Mutating a nanobody against a Streptomyces DUF6415 protein

The target was a DUF6415 family natural product biosynthesis protein from Streptomyces.

Target sequence: MSTTARGIPDAEAGALPIDLAVMREAAARMPAEGGGAPLSDEDLETLRLQLREHLALLVPAVEAAADGLPEGGEARRSARAFVFAARAHLRLGRGDTRLVRLSVVRKLADSVRTLCGHLERMAAS

Starting nanobody, numbered sequentially along the chain: QVQLVESGGGSVQAGGSLRLSCAASGYTLKNSTIGWFRQAPGKEREGVAALVSLINSSYYADSVKGRFTVSLDNAKNTVYLQMNSLKPEDTALYYCAAEKSLRGRVFVPESYAYWGQGTQVTVSA

Here is the predicted structure of the unmutated complex.
């Protein structure tokens, strides 16, 4: 997780805000159903790194929020399953071929969209 | 020592407006989830509005959506509930509550560690 200028969180900075609009815009560059604008290999790698930075913020936030949900409930189990999947996607390498690189970025984008939605839905009601 | 103190309650005729304040001491609201709850006699405490600073999002119960607005003044460490177009069914004791970041669902009282003592709002026909 990124910190402010001092390299450690200060008490006033606390947890960094999650800008859902920015994160969703990034994920939209790699749509779930395929398609989207063609990306150069350079832009694809830039997007991969950006999505990984977004997940670094989203994963602990969703996990912490889920800890406040009822033990044994479907909502908590679902949130934890998506966190687990996102962590698995973060462990993937860049990919050796363009086909693999596209698959990796699509998985990262799917995780960003999924966790953004969970964070919003877990806040509601 | 953490204190949340509500103020701004009172009596108003239907159609009127009130602004409630919740001032915090010993606790910084900037990075918190802040909830407003209300309880009418003989009814369960219900969530009314919430501000989730983590994702810069506000949430409202259906019964108050479009009429109530939650906001935070960081300089004064005070959260506000602006209540417009008040109805007799809005009559209740109003509480503010705070929790670090986001934990569980915003309209569940168990999601909040800190609570104020409440301020009465009475809306006459």
């Amino acid at each position: 997780m990124s910190t402010t200028a001092r390299g450690i969180p200060d008490a006033e900075a606390g947890a960094l805000p999650i800008d859902l609009a920015v994160m969703r815009e990034a994920a939209a560059r790699m749509p779930a159903e395929g398609g989207g604008a063609p990306l150069s290999d350079e832009d694809l790698e830039t997007l991969r790194l950006q999505l990984r930075e977004h997940l670094a913020l989203l994963v602990p936030a969703v996990e912490a929020a889920a800890d406040g949900l009822p033990e044994g409930g479907e909502a908590r189990r679902s949130a934890r399953a998506f966190v687990f999947a996102a962590r698995a996607h973060l462990r993937l390498g860049r990919g050796d071929t363009r086909l693999v690189r596209l698959s990796v970025v699509r998985k990262l984008a799917d995780s960003v969209r999924t966790l953004c939605g969970h964070l919003e839905r877990m806040a509601a009601s | 020592q953490v204190q949340l103190v509500e103020s701004g309650g009172g009596s108003v005729q239907a159609g009127g407006s009130l602004r409630l304040s919740c001032a915090a001491s010993g606790y910084t609201l900037k990075n918190s989830t802040i909830g407003w709850f209300r309880q009418a006699p003989g009814k369960e405490r219900e969530g009314v509005a919430a501000l989730v600073s983590l994702i810069n999002s506000s949430y409202y119960a259906d019964s108050v959506k479009g009429r109530f607005t939650v906001s935070l003044d960081n300089a004064k460490n005070t959260v506000y509930l602006q209540m417009n177009s008040l109805k007799p069914e809005d009559t209740a004791l109003y509480y503010c509550a705070a929790e670090k970041s986001l934990r569980g669902r915003v309209f569940v009282p168990e999601s909040y560690a800190y609570w104020g003592q409440g301020t009465q709002v009475t809306v006459s026909a």

The structures and binding effects described here may be plausible, but all were computed and none was measured.

1. The first variant changed the nanobody's tyrosine 59 to leucine in CDR2 and valine 106 to tryptophan in CDR3. Tyr59 had rested against target Ala123 and Ala124, while Val106 touched Ala123 and shared a backbone hydrogen bond with it. The pair was predicted to impair binding severely, so the starting sequence remained the working design. No reliable bound structure emerged. Tryptophan may have been too bulky for such a close backbone approach, though neither mutation was tested alone.

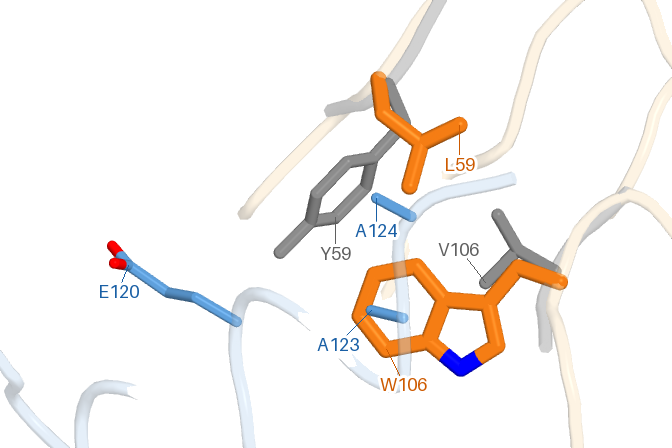
Tyrosine 59 to leucine and valine 106 to tryptophan, overlaid on the earlier pose, with old side chains gray, new ones orange, and target Glu120, Ala123 and Ala124 blue. In every panel, a dashed line is a polar contact in that particular model; some don't hold up in repeat predictions, and the text doesn't count them.

2. Tyrosine 59 to arginine came with two CDR3 mutations, arginine 105 to tyrosine and phenylalanine 107 to serine. Tyr59 had covered target Ala123 and Ala124, Arg105 lay against target Leu69 and Ser125, and Phe107 had no steady partner. By the model, this variant was far less likely to bind than the working design. It could not be placed with confidence, leaving no contacts to show which mutation was responsible.

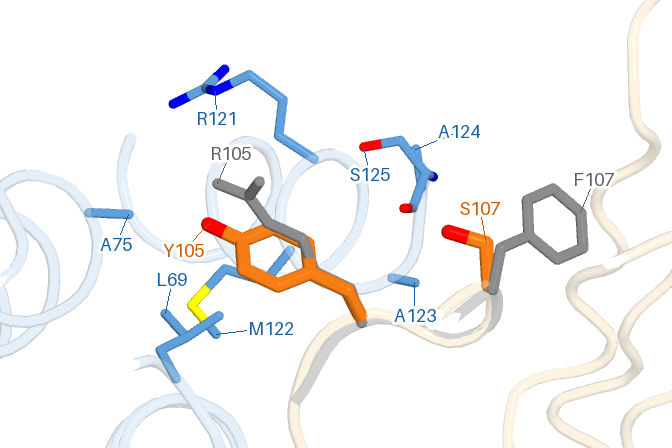
Arginine 105 to tyrosine and phenylalanine 107 to serine, overlaid on the earlier pose near target Leu69, Met122 and Ser125.

3. In CDR3, leucine 102 to phenylalanine was paired with arginine 103 to isoleucine. Leu102 had touched target Ala65 and Ala123, and Arg103 lay along target Asp67 and Gly68. Predicted binding was sharply impaired, and the complex was uncertain. A rigid ring may have fitted poorly against the alanines, or losing a positive charge beside the aspartate may have mattered.

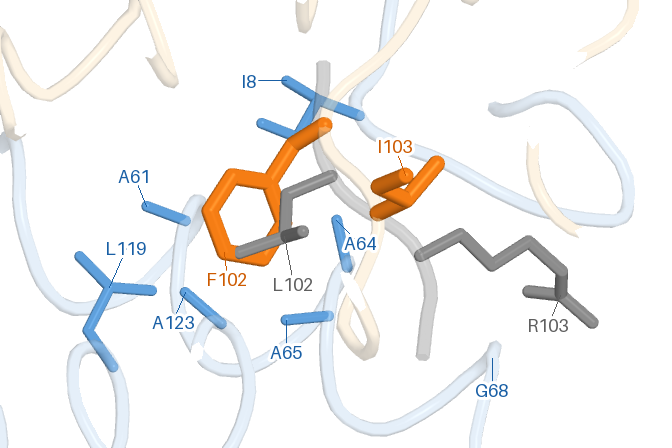
Leucine 102 to phenylalanine and arginine 103 to isoleucine, with target Ala65, Gly68 and Ala123.

4. The next variant combined asparagine 31 to alanine, in CDR1, with tyrosine 59 to proline. Asn31 had only grazed target Ala13 and Ala15, whereas Tyr59 sat against target Ala123 and Ala124. The model rated binding much less likely and found no dependable arrangement. Proline restricts the backbone and lacks an amide hydrogen, so it was a plausible cause, although its effect was not isolated.

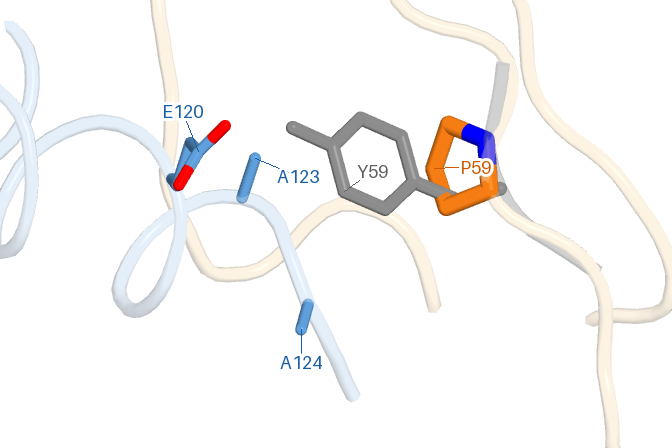
Tyrosine 59 to proline, overlaid on the earlier pose beside target Glu120, Ala123 and Ala124.

5. Tyrosine 59 to asparagine was tried with serine 101 to glycine in CDR3. This replaced the ring lying on target Ala123 and Ala124, along with a serine that made no consistent target contact. Together they were predicted to impair binding heavily, and the starting sequence stayed in place. With no trustworthy complex to inspect, one guess was that this interface could not spare the ring's packing while CDR3 also became more flexible.

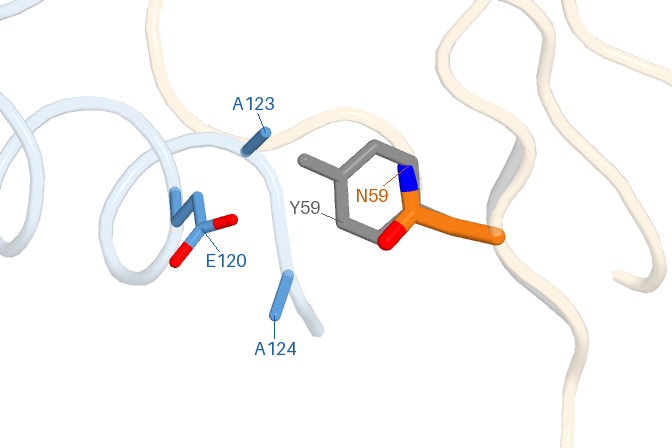
Tyrosine 59 to asparagine, overlaid on the earlier pose beside target Glu120, Ala123 and Ala124.

6. Three CDR3 mutations came together: serine 101 to glycine, arginine 105 to tyrosine and alanine 113 to glycine. Of the old residues, only Arg105 had steady target contacts, with Leu69 and Ser125. The combination was predicted to improve binding greatly and became the working design. The nanobody shifted on the target, and Tyr105 kept the arginine's partners while also reaching target Met122. Nanobody Val52 now touched target Ala123, and new backbone hydrogen bonds joined nanobody Val106 to target Met122 and nanobody Phe107 to target Ser125. An aromatic ring probably suited the nonpolar leucine and methionine better than a charged side chain, and the glycines may have let the loop settle. Still, Tyr105 and Gly101 had each appeared in an unfavorable variant, so the credit belonged to the combination.

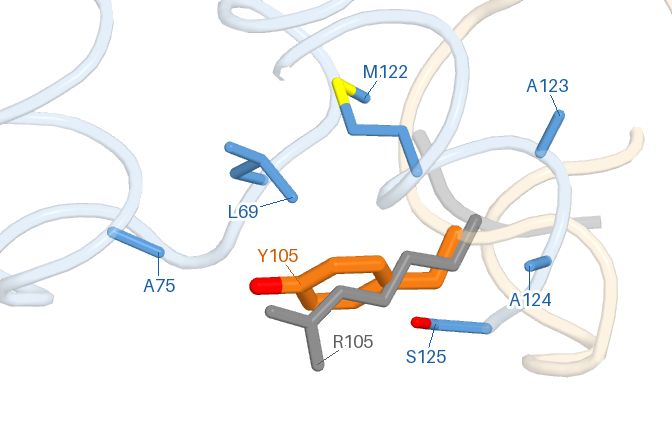
Arginine 105 to tyrosine, with target Leu69, Met122 and Ser125.

7. On this new background, isoleucine 55 to tryptophan and tyrosine 59 to leucine in CDR2 joined lysine 100 to asparagine in CDR3. Ile55 had nestled against target Ile18 and Leu20, Tyr59 met target Ala123 and Ala124, and Lys100 just brushed target Glu12. Binding became far less likely, by the model, and no convincing placement was found. Tryptophan may have crowded the aliphatic patch, but Leu59, also present in variant 1, was another suspect.

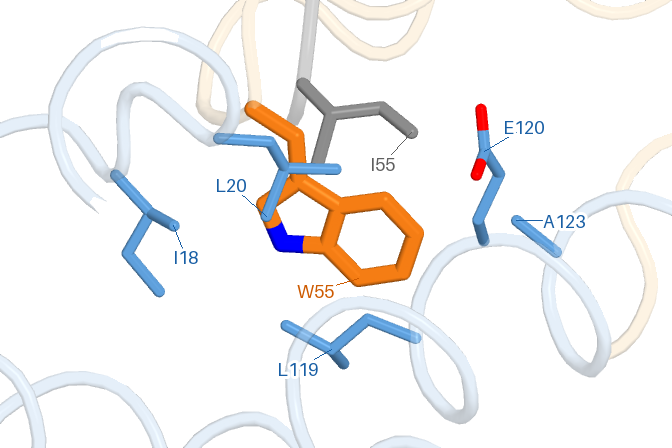
Isoleucine 55 to tryptophan, with target Ile18, Leu20 and Leu119.

8. Within CDR2, leucine 54 to isoleucine accompanied tyrosine 59 to asparagine. Leu54 had made a backbone hydrogen bond with target Ile18 and touched target Ile18, Ala61 and Leu119, while Tyr59 leaned on target Ala123 and Ala124. This pair was predicted to improve binding, and both mutations entered the working design. Ile54 kept the backbone bond but now touched target Ala15, and its neighbor Ile55 picked up target Leu119. Asn59 stayed against target Ala124 and hydrogen bonded to the backbone of Ala123. A small amide plausibly suited this helix end, where backbone carbonyls are often free to accept a bond. Given variant 5, however, any benefit from Asn59 seemed to depend on Ile54 or the remodelled CDR3.

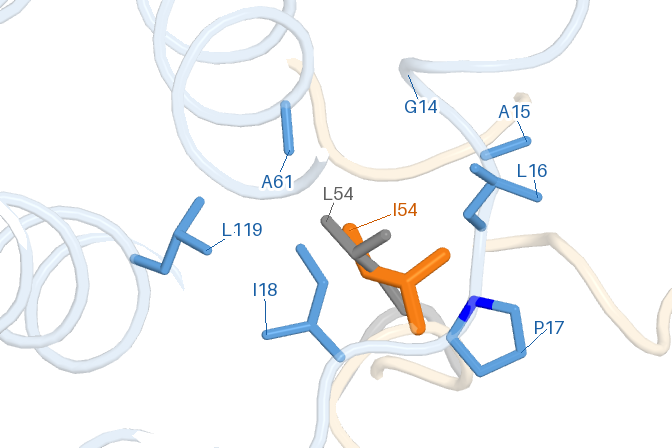
Leucine 54 to isoleucine, with target Ala15, Ile18, Ala61 and Leu119.

9. Leucine 102 to aspartate was combined with a reversion, tyrosine 105 to arginine. Leu102 had both touched target Ala65 and shared a backbone hydrogen bond with it, and Tyr105 lay across target Leu69, Met122 and Ser125. The prediction was a large impairment of binding, with no well-defined complex. Both mutations brought charge to largely nonpolar contacts, where shedding water would probably have been costly.

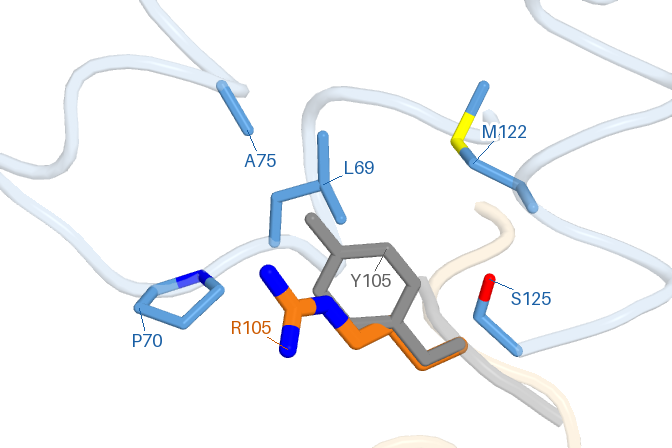
Tyrosine 105 to arginine, overlaid on the earlier pose near target Leu69, Met122 and Ser125.

10. Asparagine 59 to leucine was paired with glycine 104 to leucine in CDR3. Asn59 had bonded to the backbone of target Ala123 and touched Ala124, and Gly104 had a backbone hydrogen bond with target Ala65. The model judged this variant much less likely to bind and could not position it reliably. Leucine's side chain cannot form the amide's hydrogen bond, and at position 104 it may have held the loop away from the target helix.

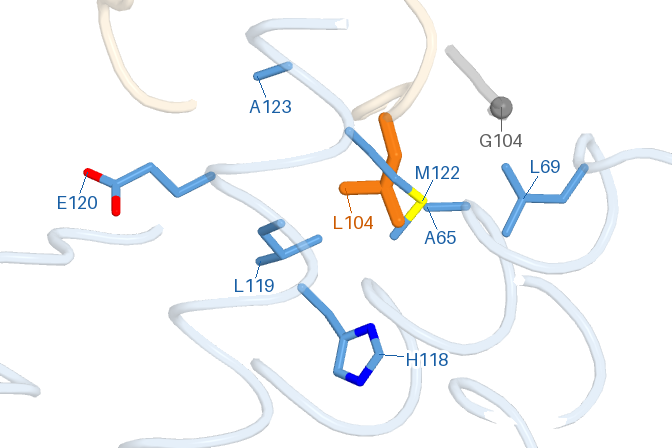
Glycine 104 to leucine, overlaid on the earlier pose among target Ala65, Leu69, Leu119 and Met122.

11. Another variant carried isoleucine 54 to tyrosine, leucine 102 to valine and arginine 103 to asparagine. Ile54 had touched target Ala15 and bonded to the backbone of Ile18, Leu102 held target Ala65, and Arg103 only skimmed target Ala64, Ala65, Asp67 and Gly68. These mutations were predicted to impair binding strongly. No credible complex was available to explain why, though a larger ring at 54 or branching near the backbone at 102 could have disturbed their main-chain bonds.

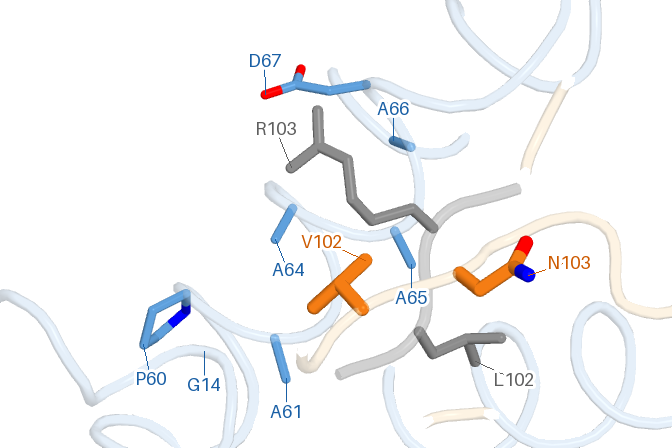
Leucine 102 to valine and arginine 103 to asparagine, overlaid on the earlier pose near target Ala64, Ala65 and Asp67.

12. CDR3 next received leucine 102 to methionine, glycine 104 to valine and phenylalanine 107 to alanine. Leu102 and Gly104 had both bonded to the backbone of target Ala65, and Phe107 rested on target Ala124 and Ser125. By the model, the result was far less likely to bind, and its position was unresolved. As in variant 10, a side chain at 104 may have lacked room, while alanine at 107 offered little surface to replace the ring.

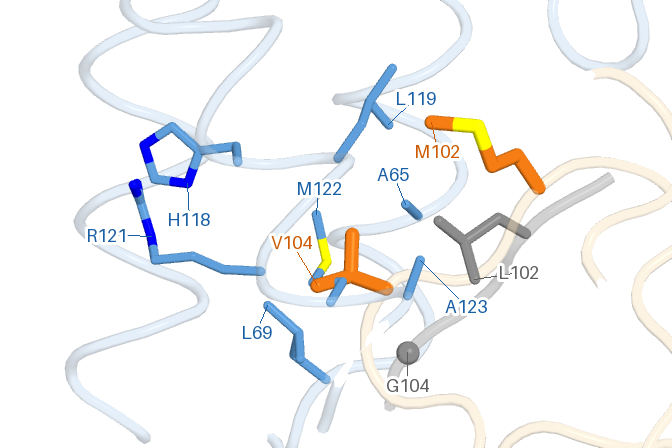
Leucine 102 to methionine and glycine 104 to valine, overlaid on the earlier pose near target Ala65, Leu119 and Met122.

13. Isoleucine 55 to threonine came with phenylalanine 107 to leucine. Ile55 had sat among target Ile18, Leu20 and Leu119, and Phe107 against target Ala124 and Ser125. The pair was predicted to impair binding greatly. In the shifted complex, Thr55 made only glancing contact with target Ile18, Leu20 and Ala123, and Leu107 retained only target Ser125. Nanobody Asn59 also lost its hydrogen bond to target Ala123. The smaller, polar threonine probably filled the hydrophobic patch poorly, although losing the ring at 107 could have contributed.

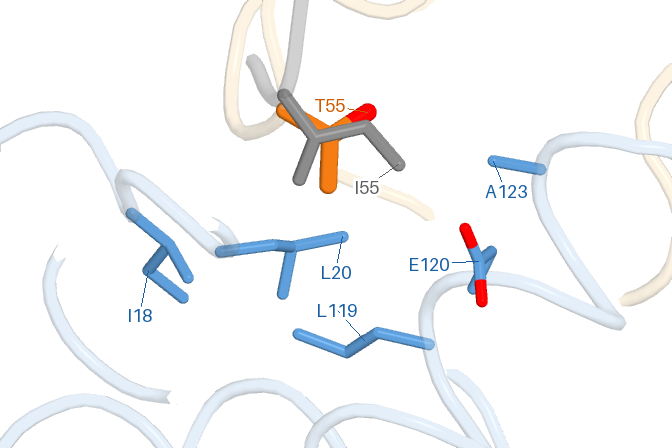
Isoleucine 55 to threonine, with target Ile18, Leu20, Leu119 and Ala123.

14. Arginine 103 to glutamine and glycine 104 to leucine altered adjacent CDR3 residues. Arg103 had lightly brushed the target helix around Asp67, and Gly104 was hydrogen bonded to the backbone of target Ala65. Modelled binding became much less likely, with no secure placement. Every variant that replaced Gly104 had fared this way, suggesting a need for glycine's small size or backbone freedom, though other mutations always accompanied the change.

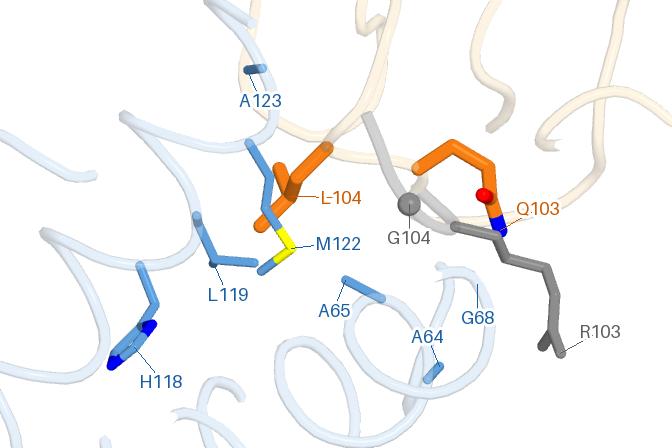
Glycine 104 to leucine and arginine 103 to glutamine, overlaid on the earlier pose near target Ala65, Gly68 and Met122.

15. Isoleucine 55 to leucine was combined with asparagine 59 to tyrosine and arginine 103 to serine. Ile55 had contacted target Ile18, Leu20 and Leu119, Asn59 engaged target Ala123 and Ala124, and Arg103 lay loosely near target Asp67. Binding was predicted to be severely impaired, and the working design stood. The bound geometry was too uncertain to give a reason, but leucine's different branching and the removal of the amide at 59 were both candidates.

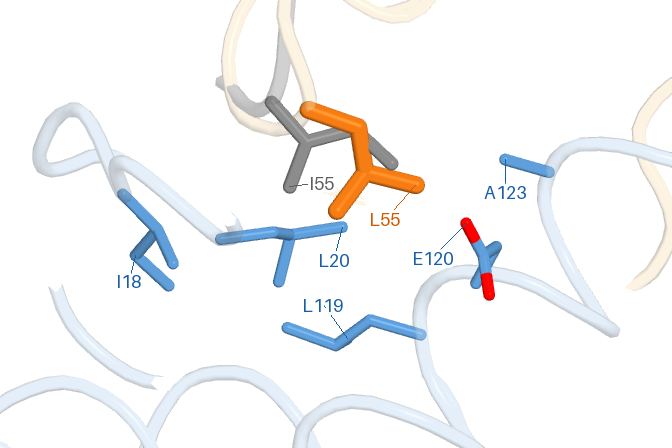
Isoleucine 55 to leucine, overlaid on the earlier pose near target Ile18, Leu20 and Leu119.

The best design overall was variant 8, which carried leucine 54 to isoleucine, tyrosine 59 to asparagine, serine 101 to glycine, arginine 105 to tyrosine and alanine 113 to glycine. By the model, it was far more likely to bind than the starting nanobody, and its interface was predicted with confidence.

Final sequence: QVQLVESGGGSVQAGGSLRLSCAASGYTLKNSTIGWFRQAPGKEREGVAALVSIINSSNYADSVKGRFTVSLDNAKNTVYLQMNSLKPEDTALYYCAAEKGLRGYVFVPESYGYWGQGTQVTVSA

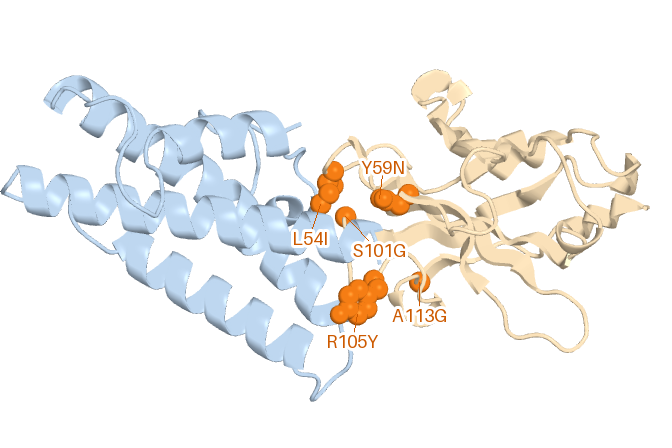
The whole final complex, with the target pale blue, the nanobody pale orange and the side chains that differ from the start as orange spheres.

Against this target, the predictions favored nonpolar packing combined with hydrogen bonds to the target's backbone. In CDR2, that meant medium-sized aliphatic residues: Ile54 beside target Ala15 and bonded to Ile18, and Ile55 against target Ile18, Leu20 and Leu119. Nanobody Val52 and Asn59 met the target's helix end at Ala123, with the small amide favored only alongside the other retained mutations.

In CDR3, the predictions favored leucine at 102 and glycine at 104, both bonded to the backbone of target Ala65. They also favored an aromatic Tyr105 across target Leu69 and Met122, a compact Val106 on target Ala123 and bonded to Met122, and the Phe107 ring over target Ala124 and Ser125. Nanobody Lys100 touched target Ala15, while Gly101 and Gly113 were carried along without steady target contacts.

The model disfavored variants with a branched side chain at nanobody position 104, large rings at 54, 55, 102 or 106, threonine at 55, aspartate at 102, leucine, arginine or proline at 59, or a smaller residue at 107. Because every variant changed several residues, these preferences were inferred from combinations and were not established for any single mutation.